Nanobody substitutions against a putative pterin-4-alpha-carbinolamine dehydratase

The target is a putative pterin-4-alpha-carbinolamine dehydratase from unclassified Armatimonadota.

Target sequence: MERRKLDPHEIETMLPTLGGWSYNGEQIRKTFKFGSYKDGLVFAVAVGQLADRMDHHPDLFIGYQRVEVGLNTHDLGGISTFDFELARQIESLV

Starting nanobody, numbered sequentially along the chain: QVQLVESGGGLVQAGGSLRLSCAASGSISSLDIMGWYRQAPGKQREVVATSFSSGTTYYADSVKGRFTISRDNDKNTVDLQMNNLKPEDTADYYCRAYSVSSGGDVYEYWGQGTQVTVSS

Structure prediction before any mutation:
């Protein structure tokens, strides 16, 4: 997969393919909810492993029974193909 | 040294039911996420249902209301009850598990798969 920055039209077109993700101008983001705090921690650790495999890492906020995921590509100054690929892999966990 | 073994696949008429089972064996402390995935010929593997150890479950939209995932944390098993089966459900079905060790290592396991064929 080519690692490249996406323009705003590409982001708009690709977001619906993920289900429940939004773009705030800086990151693509989704909040995942869980029936227990522990399930959220387990999810966050699994996301970390996917991120390490890609050498591409999200921001994670672990709240009560929820995990907020934010993705962008700092060195490209925006959202990249890798942000969407990692989001897709995260979606395979749920 | 963990192996996942699926069972329960087979041929069934549309509208029928099957129950898939996945059992983990080997040296494990716990399986934190278990789930079922499927791959139809010529298509990419897709998530069907997942179950977190404390009870959270997720389902693909295409199976909601028809399939039910259940797990037994003591036996490290996960089952998939498939009702009102459709020809579109024809695929190889795979079990997947994630385990987080006491040292913080994360392990991912896949089974070898079981074939489900739904005839009209």
């Amino acid at each position: 997969m080519e690692r490249r920055k996406l323009d705003p039209h590409e982001i708009e077109t690709m977001l619906p393919t993920l289900g429940g993700w939004s773009y705030n101008g800086e990151q693509i983001r989704k909040t995942f909810k869980f029936g227990s705090y522990k399930d959220g921690l387990v999810f966050a650790v699994a996301v970390g492993q996917l991120a390490d495999r890609m050498d591409h890492h999200p921001d994670l906020f672990i709240g009560y029974q929820r995990v907020e995921v934010g993705l962008n590509t700092h060195d490209l100054g925006g959202i990249s193909t890798f942000d969407f690929e990692l989001a897709r892999q995260i979606e395979s966990l749920v | 040294q963990v192996q996942l073994v699926e069972s329960g696949g087979g041929l069934v008429q549309a509208g029928g039911s099957l129950r898939l089972s996945c059992a983990a064996s080997g040296s494990i402390s716990s399986l934190d996420i278990m789930g079922w995935y499927r791959q139809a010929p010529g298509k990419q593997r897709e998530v069907v249902a997942t179950s977190f150890s404390s009870g959270t479950t997720y389902y693909a939209d295409s199976v909601k209301g028809r399939f039910t995932i259940s797990r037994d944390n003591d036996k490290n098993t996960v089952d998939l009850q498939m009702n009102n089966l459709k020809p579109e459900d024809t695929a190889d079905y795979y079990c997947r598990a994630y385990s987080v060790s006491s040292g913080g290592d994360v392990y991912e396991y896949w089974g070898q798969g079981t074939q489900v064929t739904v005839s009209s």

Every structure and binding outcome here comes from computation, not experiment.

Claim: the S54G variant binds better than the starting nanobody. Agree or disagree?

Prediction: Agree, by a large margin. In CDR2, S54 hydrogen-bonds to target D39 through both backbone and side chain, and glycine keeps only the backbone bond. The contacts don't explain the gain, though glycine may let this particular loop settle more comfortably. This becomes the working design.

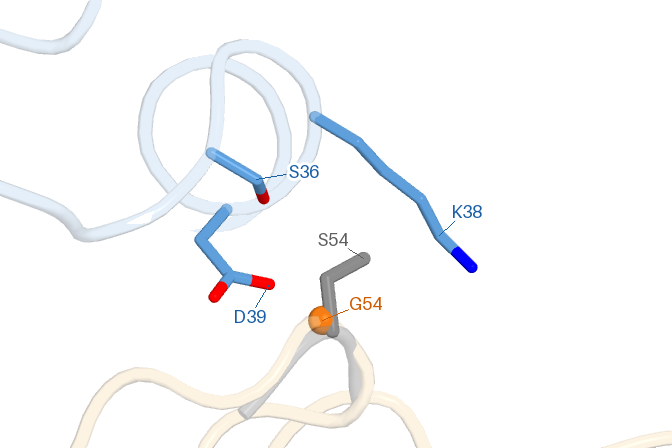
S54G beside target S36, K38 and D39, with the old side chain gray, the new one orange and target residues blue. Dashes in these pictures mark polar contacts in a single prediction; the discussion ignores those that don't recur across predictions.

Does the Y98F variant at least equal the working design?

Prediction: Yes, it roughly matches it. Either ring at this CDR3 position rests against target L93, suggesting that the hydroxyl adds little. The working design keeps tyrosine.

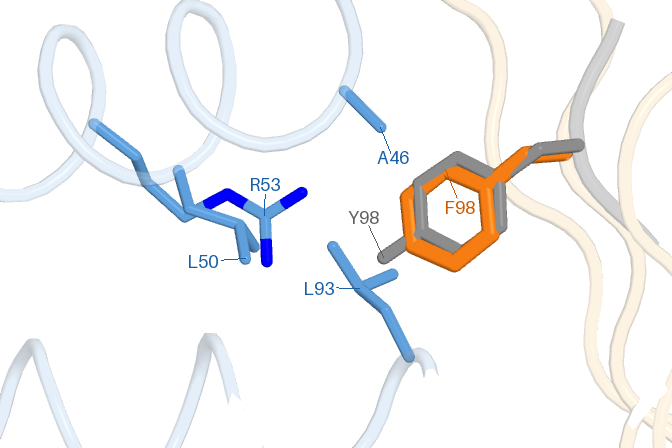
Y98F with target A46, L50, R53 and L93.

Is the variant with T50S and R96Q expected to bind more strongly?

Prediction: No, it appears to bind far more weakly. In CDR2, T50 hydrogen-bonds to the target's L93 backbone and touches L93 and V94, while serine keeps only the V94 contact. In CDR3, the shorter glutamine loses arginine's hydrogen bond to target S92. Either loss could matter, and neither substitution is kept.

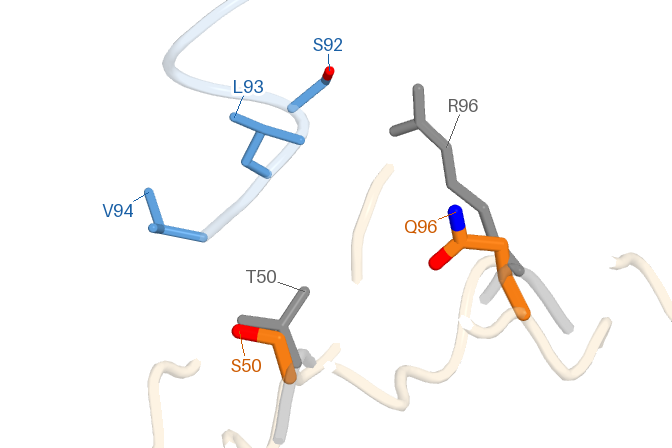
T50S and R96Q with target S92, L93 and V94.

Does pairing F52N with Y58N enhance binding?

Prediction: No, it reduces binding sharply, and the variant cannot be placed reliably on the target. In the working design's CDR2, F52 lies against target F34, D39, F43 and V94, while Y58 touches V94 and hydrogen-bonds to the K33 backbone. Small, polar asparagines probably cover this largely greasy patch poorly. Both rings stay.

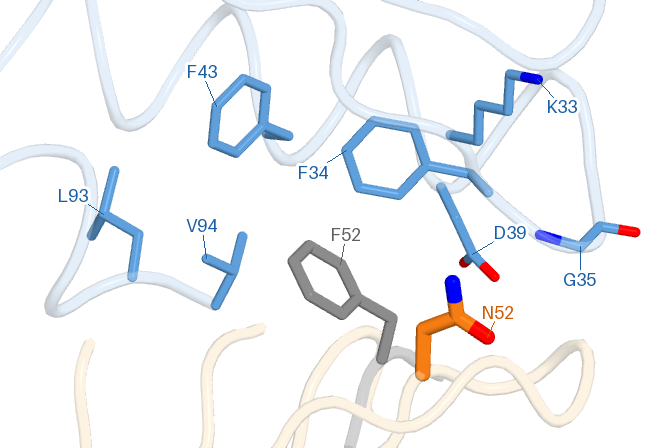
F52N with target residues including F34, D39, F43 and V94.

Claim: the G55L and Y58T variant beats the working design. Agree or disagree?

Prediction: Disagree; it binds much worse. The backbone of G55 in CDR2 hydrogen-bonds to target D39, which leucine only grazes. T58 still meets target V94 but loses the bond to K33. With both ends of this stretch changed, the blame cannot be divided, and the pair is dropped.

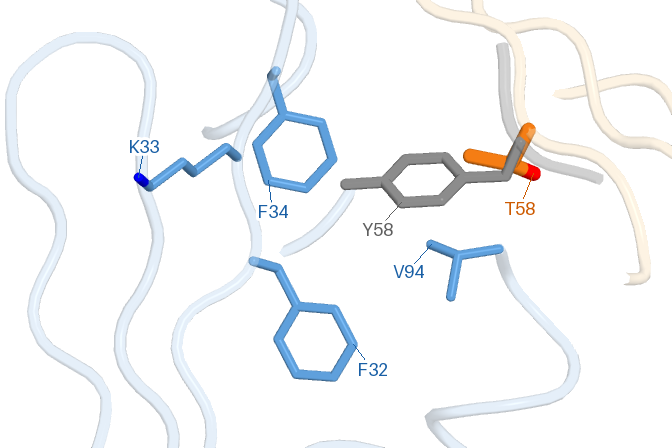
Y58T with target F32, K33, F34 and V94.

With the working design as the bar, does the T50Y and Y58V variant clear it?

Prediction: No, it falls far short, with no dependable binding arrangement. A bulky tyrosine may not fit where T50 meets target L93 and V94, and valine has no hydroxyl to offer the target's K33 backbone. Neither is adopted.

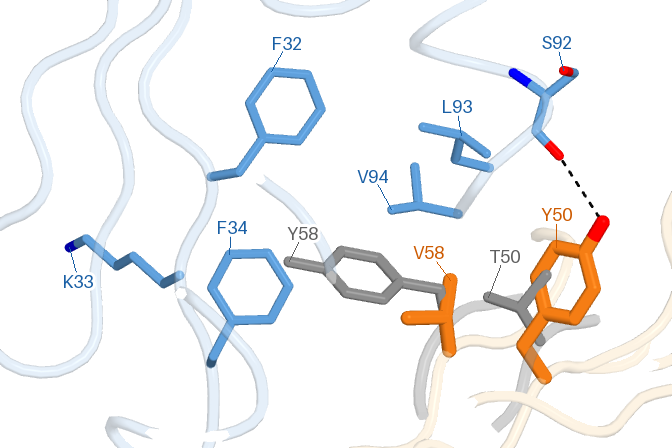
T50Y and Y58V with target residues including K33, L93 and V94.

Is the Y58W variant predicted to bind more strongly?

Prediction: No, it appears to bind more weakly. Tryptophan reaches target F32 and F34 as well as V94, but gives up the hydrogen bond to the K33 backbone. Since this substitution comes alone, it suggests that tyrosine's well-placed hydroxyl is worth more than extra aromatic surface. Y58 stays.

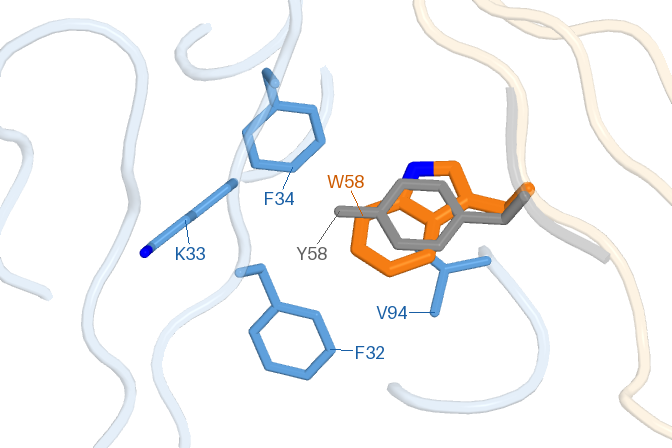
Y58W with target F32, K33, F34 and V94.

Does the F52R variant enhance binding?

Prediction: No, it greatly reduces binding, and no trustworthy complex emerges. Arginine could in principle pair with target D39, but the phenylalanine it replaces also sits against target F34, F43 and V94. Those nonpolar neighbors likely suit a ring better than a charge, so F52 stays.

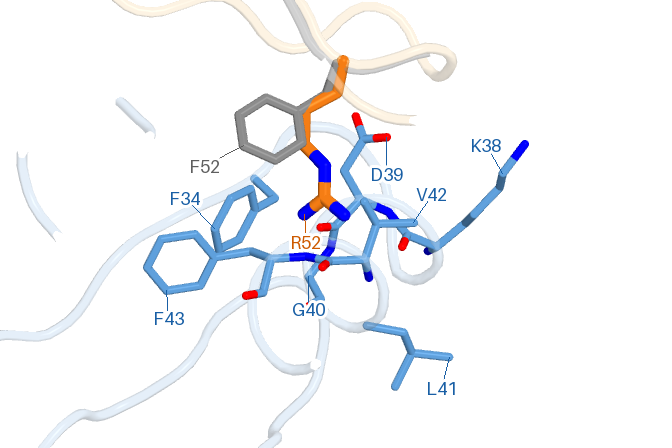
F52R laid onto the earlier design's pose, with target residues including F34, D39, V42 and F43.

Claim: the S53N variant is a better binder than the working design. Agree or disagree?

Prediction: Disagree; it's about equal. S53 in CDR2 only skims target K38 and D39, and asparagine only skims D39. Neither polar side chain finds a firm partner, which may be why little changes. Serine remains.

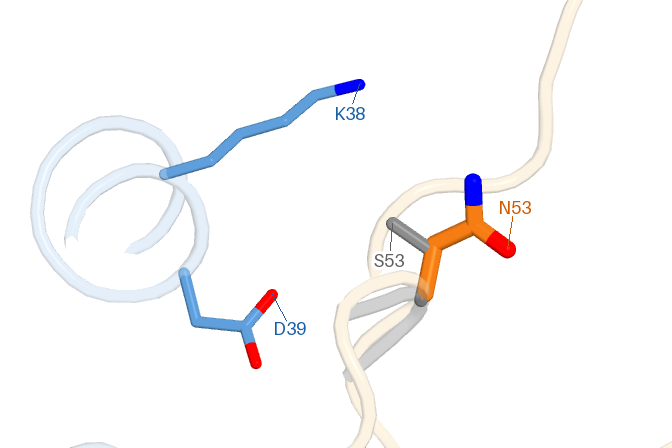
S53N with target K38 and D39.

Does the variant with Y58E and Y107T hold its own against the working design?

Prediction: No, it falls short. Glutamate keeps contact with target V94 but loses the bond to the K33 backbone. In CDR3, threonine gives up Y107's faint contact with target Q49. The missing K33 bond fits the earlier results, though its effect isn't isolated here. Both tyrosines stay.

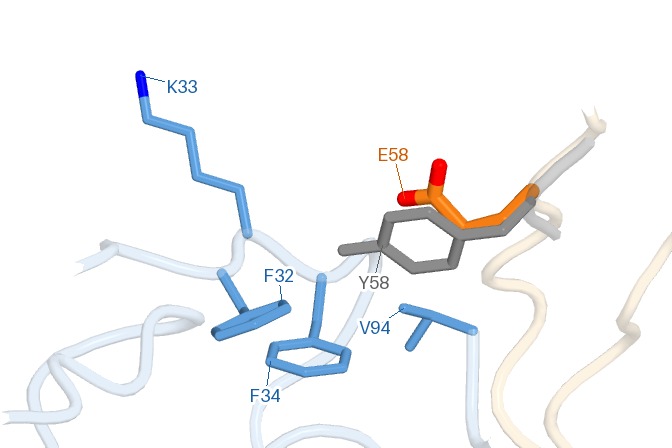
Y58E with target F32, K33, F34 and V94.

Is the D32N and V100I variant expected to bind more strongly?

Prediction: Yes, it appears to. In CDR1, asparagine removes a negative charge while keeping aspartate's contact with target V42. In CDR3, isoleucine's extra carbon extends the contact from target V45 to V42 as well. Both changes plausibly suit this nonpolar helix face, and neither can take sole credit. Both join the working design.

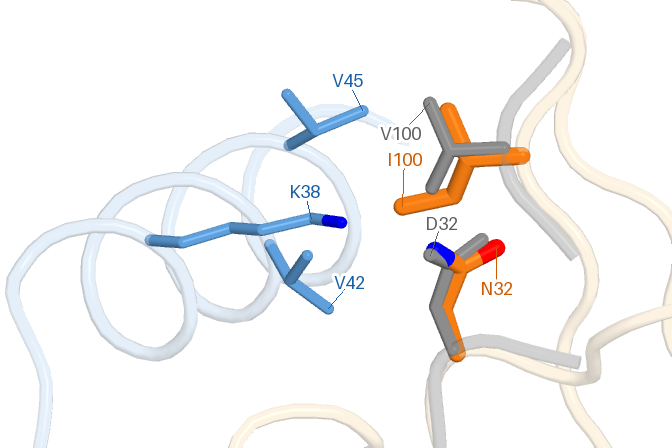
V100I and D32N with target K38, V42 and V45.

Does combining G54A with Y58G enhance binding?

Prediction: No, it reduces binding heavily. Alanine preserves the backbone bond to target D39, whereas glycine at 58 loses hold of both target K33 and V94. The missing tyrosine is the likelier cause, although alanine may contribute. The working design is unchanged.

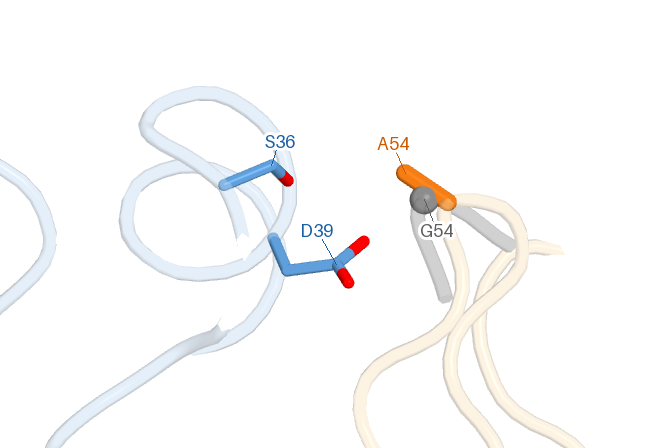
G54A with target S36 and D39.

Claim: the I33E and Y98W variant improves on the working design. Agree or disagree?

Prediction: Disagree; it binds far worse. In CDR1, I33 rests on target V42, while glutamate leaves it and only brushes L93 and V94. W98 adds contacts with target V42 and A46 and a hydrogen bond to the L93 backbone, but the whole nanobody shifts. Its V106 gains target A46, while its framework Y37 loses a bond to the S92 backbone and its F52 loses V42 and F43. Local gains seem to come at the cost of the overall fit, and both substitutions are discarded.

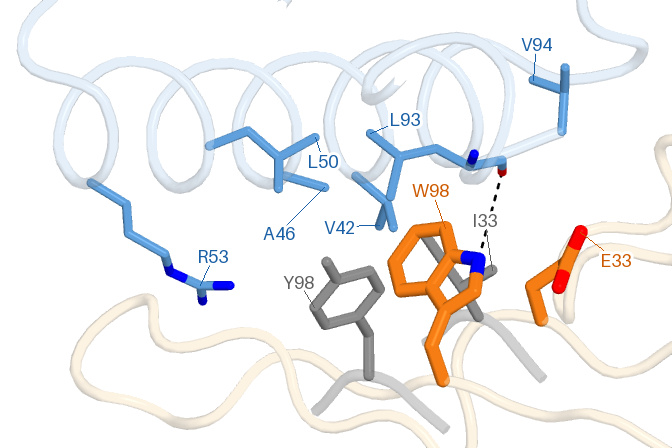
Y98W and I33E with target residues including V42, A46, L93 and V94.

Can the S53P and Y98F variant meet the bar set by the working design?

Prediction: Yes, and it surpasses it. Proline trades serine's glancing contact with target D39 for a nonpolar one with V42, and may stiffen CDR2. F98 now touches target A46 and L50 as well as L93. Meanwhile, the binder's N32 and F52 lose target V42, and its T50 loses V94. Y98F alone was neutral in an earlier background, which hints at proline or the combination without proving either. Both are carried forward.

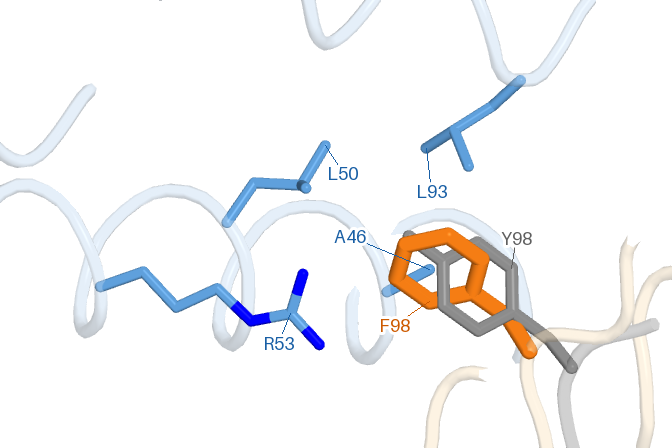
Y98F with target A46, L50, R53 and L93.

Is the G55F and I100W variant predicted to bind more strongly?

Prediction: No, it appears far weaker. F55 retains the backbone bond to target D39, while W100 keeps target V45 but loses V42. That modest change hardly explains so large a drop, though two bulky rings might strain the loops. Neither is kept.

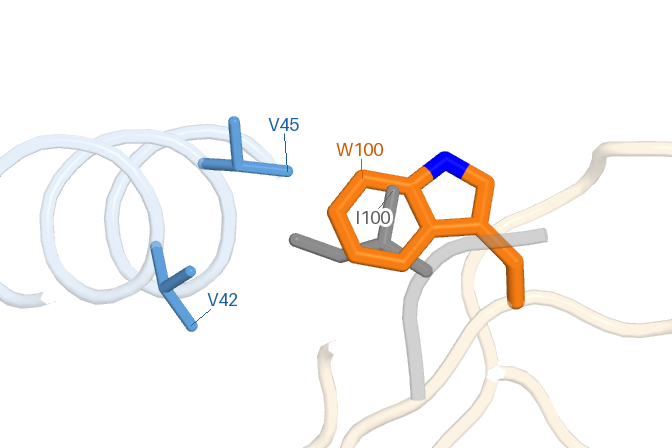
I100W with target V42 and V45.

Does the G54S variant enhance binding?

Prediction: No, binding is essentially unaltered. Serine keeps the backbone bond to target D39 without regaining its original side-chain bond. The binder's framework V47 picks up target S92, and its F98 picks up Q49. Glycine's large early advantage therefore seems to depend on the surrounding sequence. The working design keeps G54.

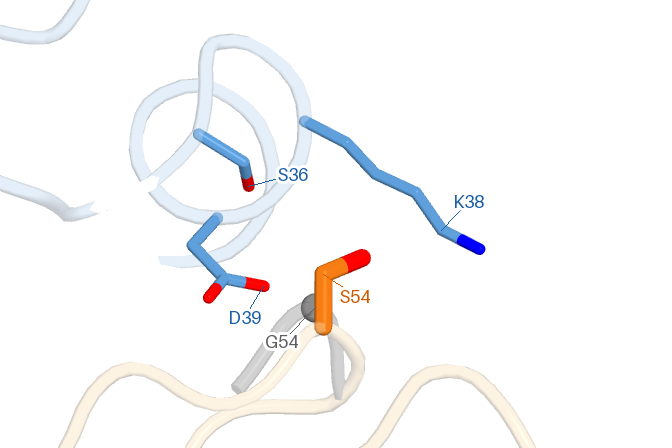
G54S with target S36, K38 and D39.

The best design overall carries D32N, S53P, S54G, Y98F and V100I. It is predicted to bind far better than the start, with a confidently modelled interface.

Final sequence: QVQLVESGGGLVQAGGSLRLSCAASGSISSLNIMGWYRQAPGKQREVVATSFPGGTTYYADSVKGRFTISRDNDKNTVDLQMNNLKPEDTADYYCRAFSISSGGDVYEYWGQGTQVTVSS

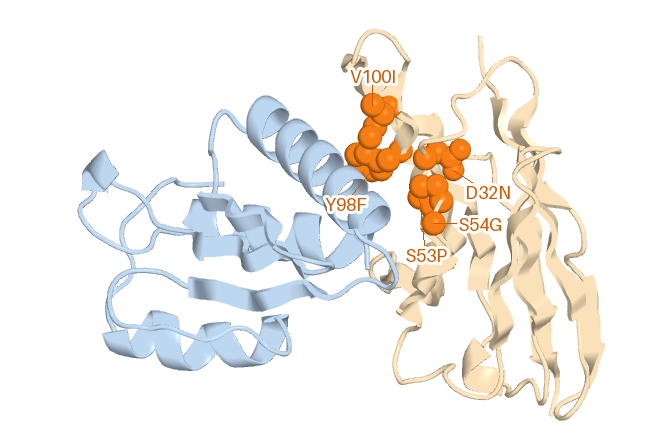
The final complex, with the target pale blue, the binder pale orange and the side chains that differ from the start as orange spheres.

For this target, the predictions favor a CDR2 with phenylalanine at 52, against target F34, F43 and V94, and tyrosine at 58, bonding to the K33 backbone. Between them, the binder's G54, G55 and T56 hydrogen-bond to target D39, with serine also tolerated at 54 in the final design.

The target's V42, V45, A46, L50 and L93 appear to want moderately sized nonpolar partners, supplied by the binder's I33, P53, F98 and I100. The modelled interface also holds polar anchors: binder T50 to the target's L93 backbone, Y37 and R96 to S92, and E108 in a salt bridge with R53.

The predictions argue most directly against arginine at binder position 52 and tryptophan at 58, and every variant that replaces either ring fares worse. Bulky residues at 50 or 55, tryptophan at 98 or 100, glutamate at 33 and the T50S and R96Q pair also warrant caution, although that evidence comes only from paired substitutions.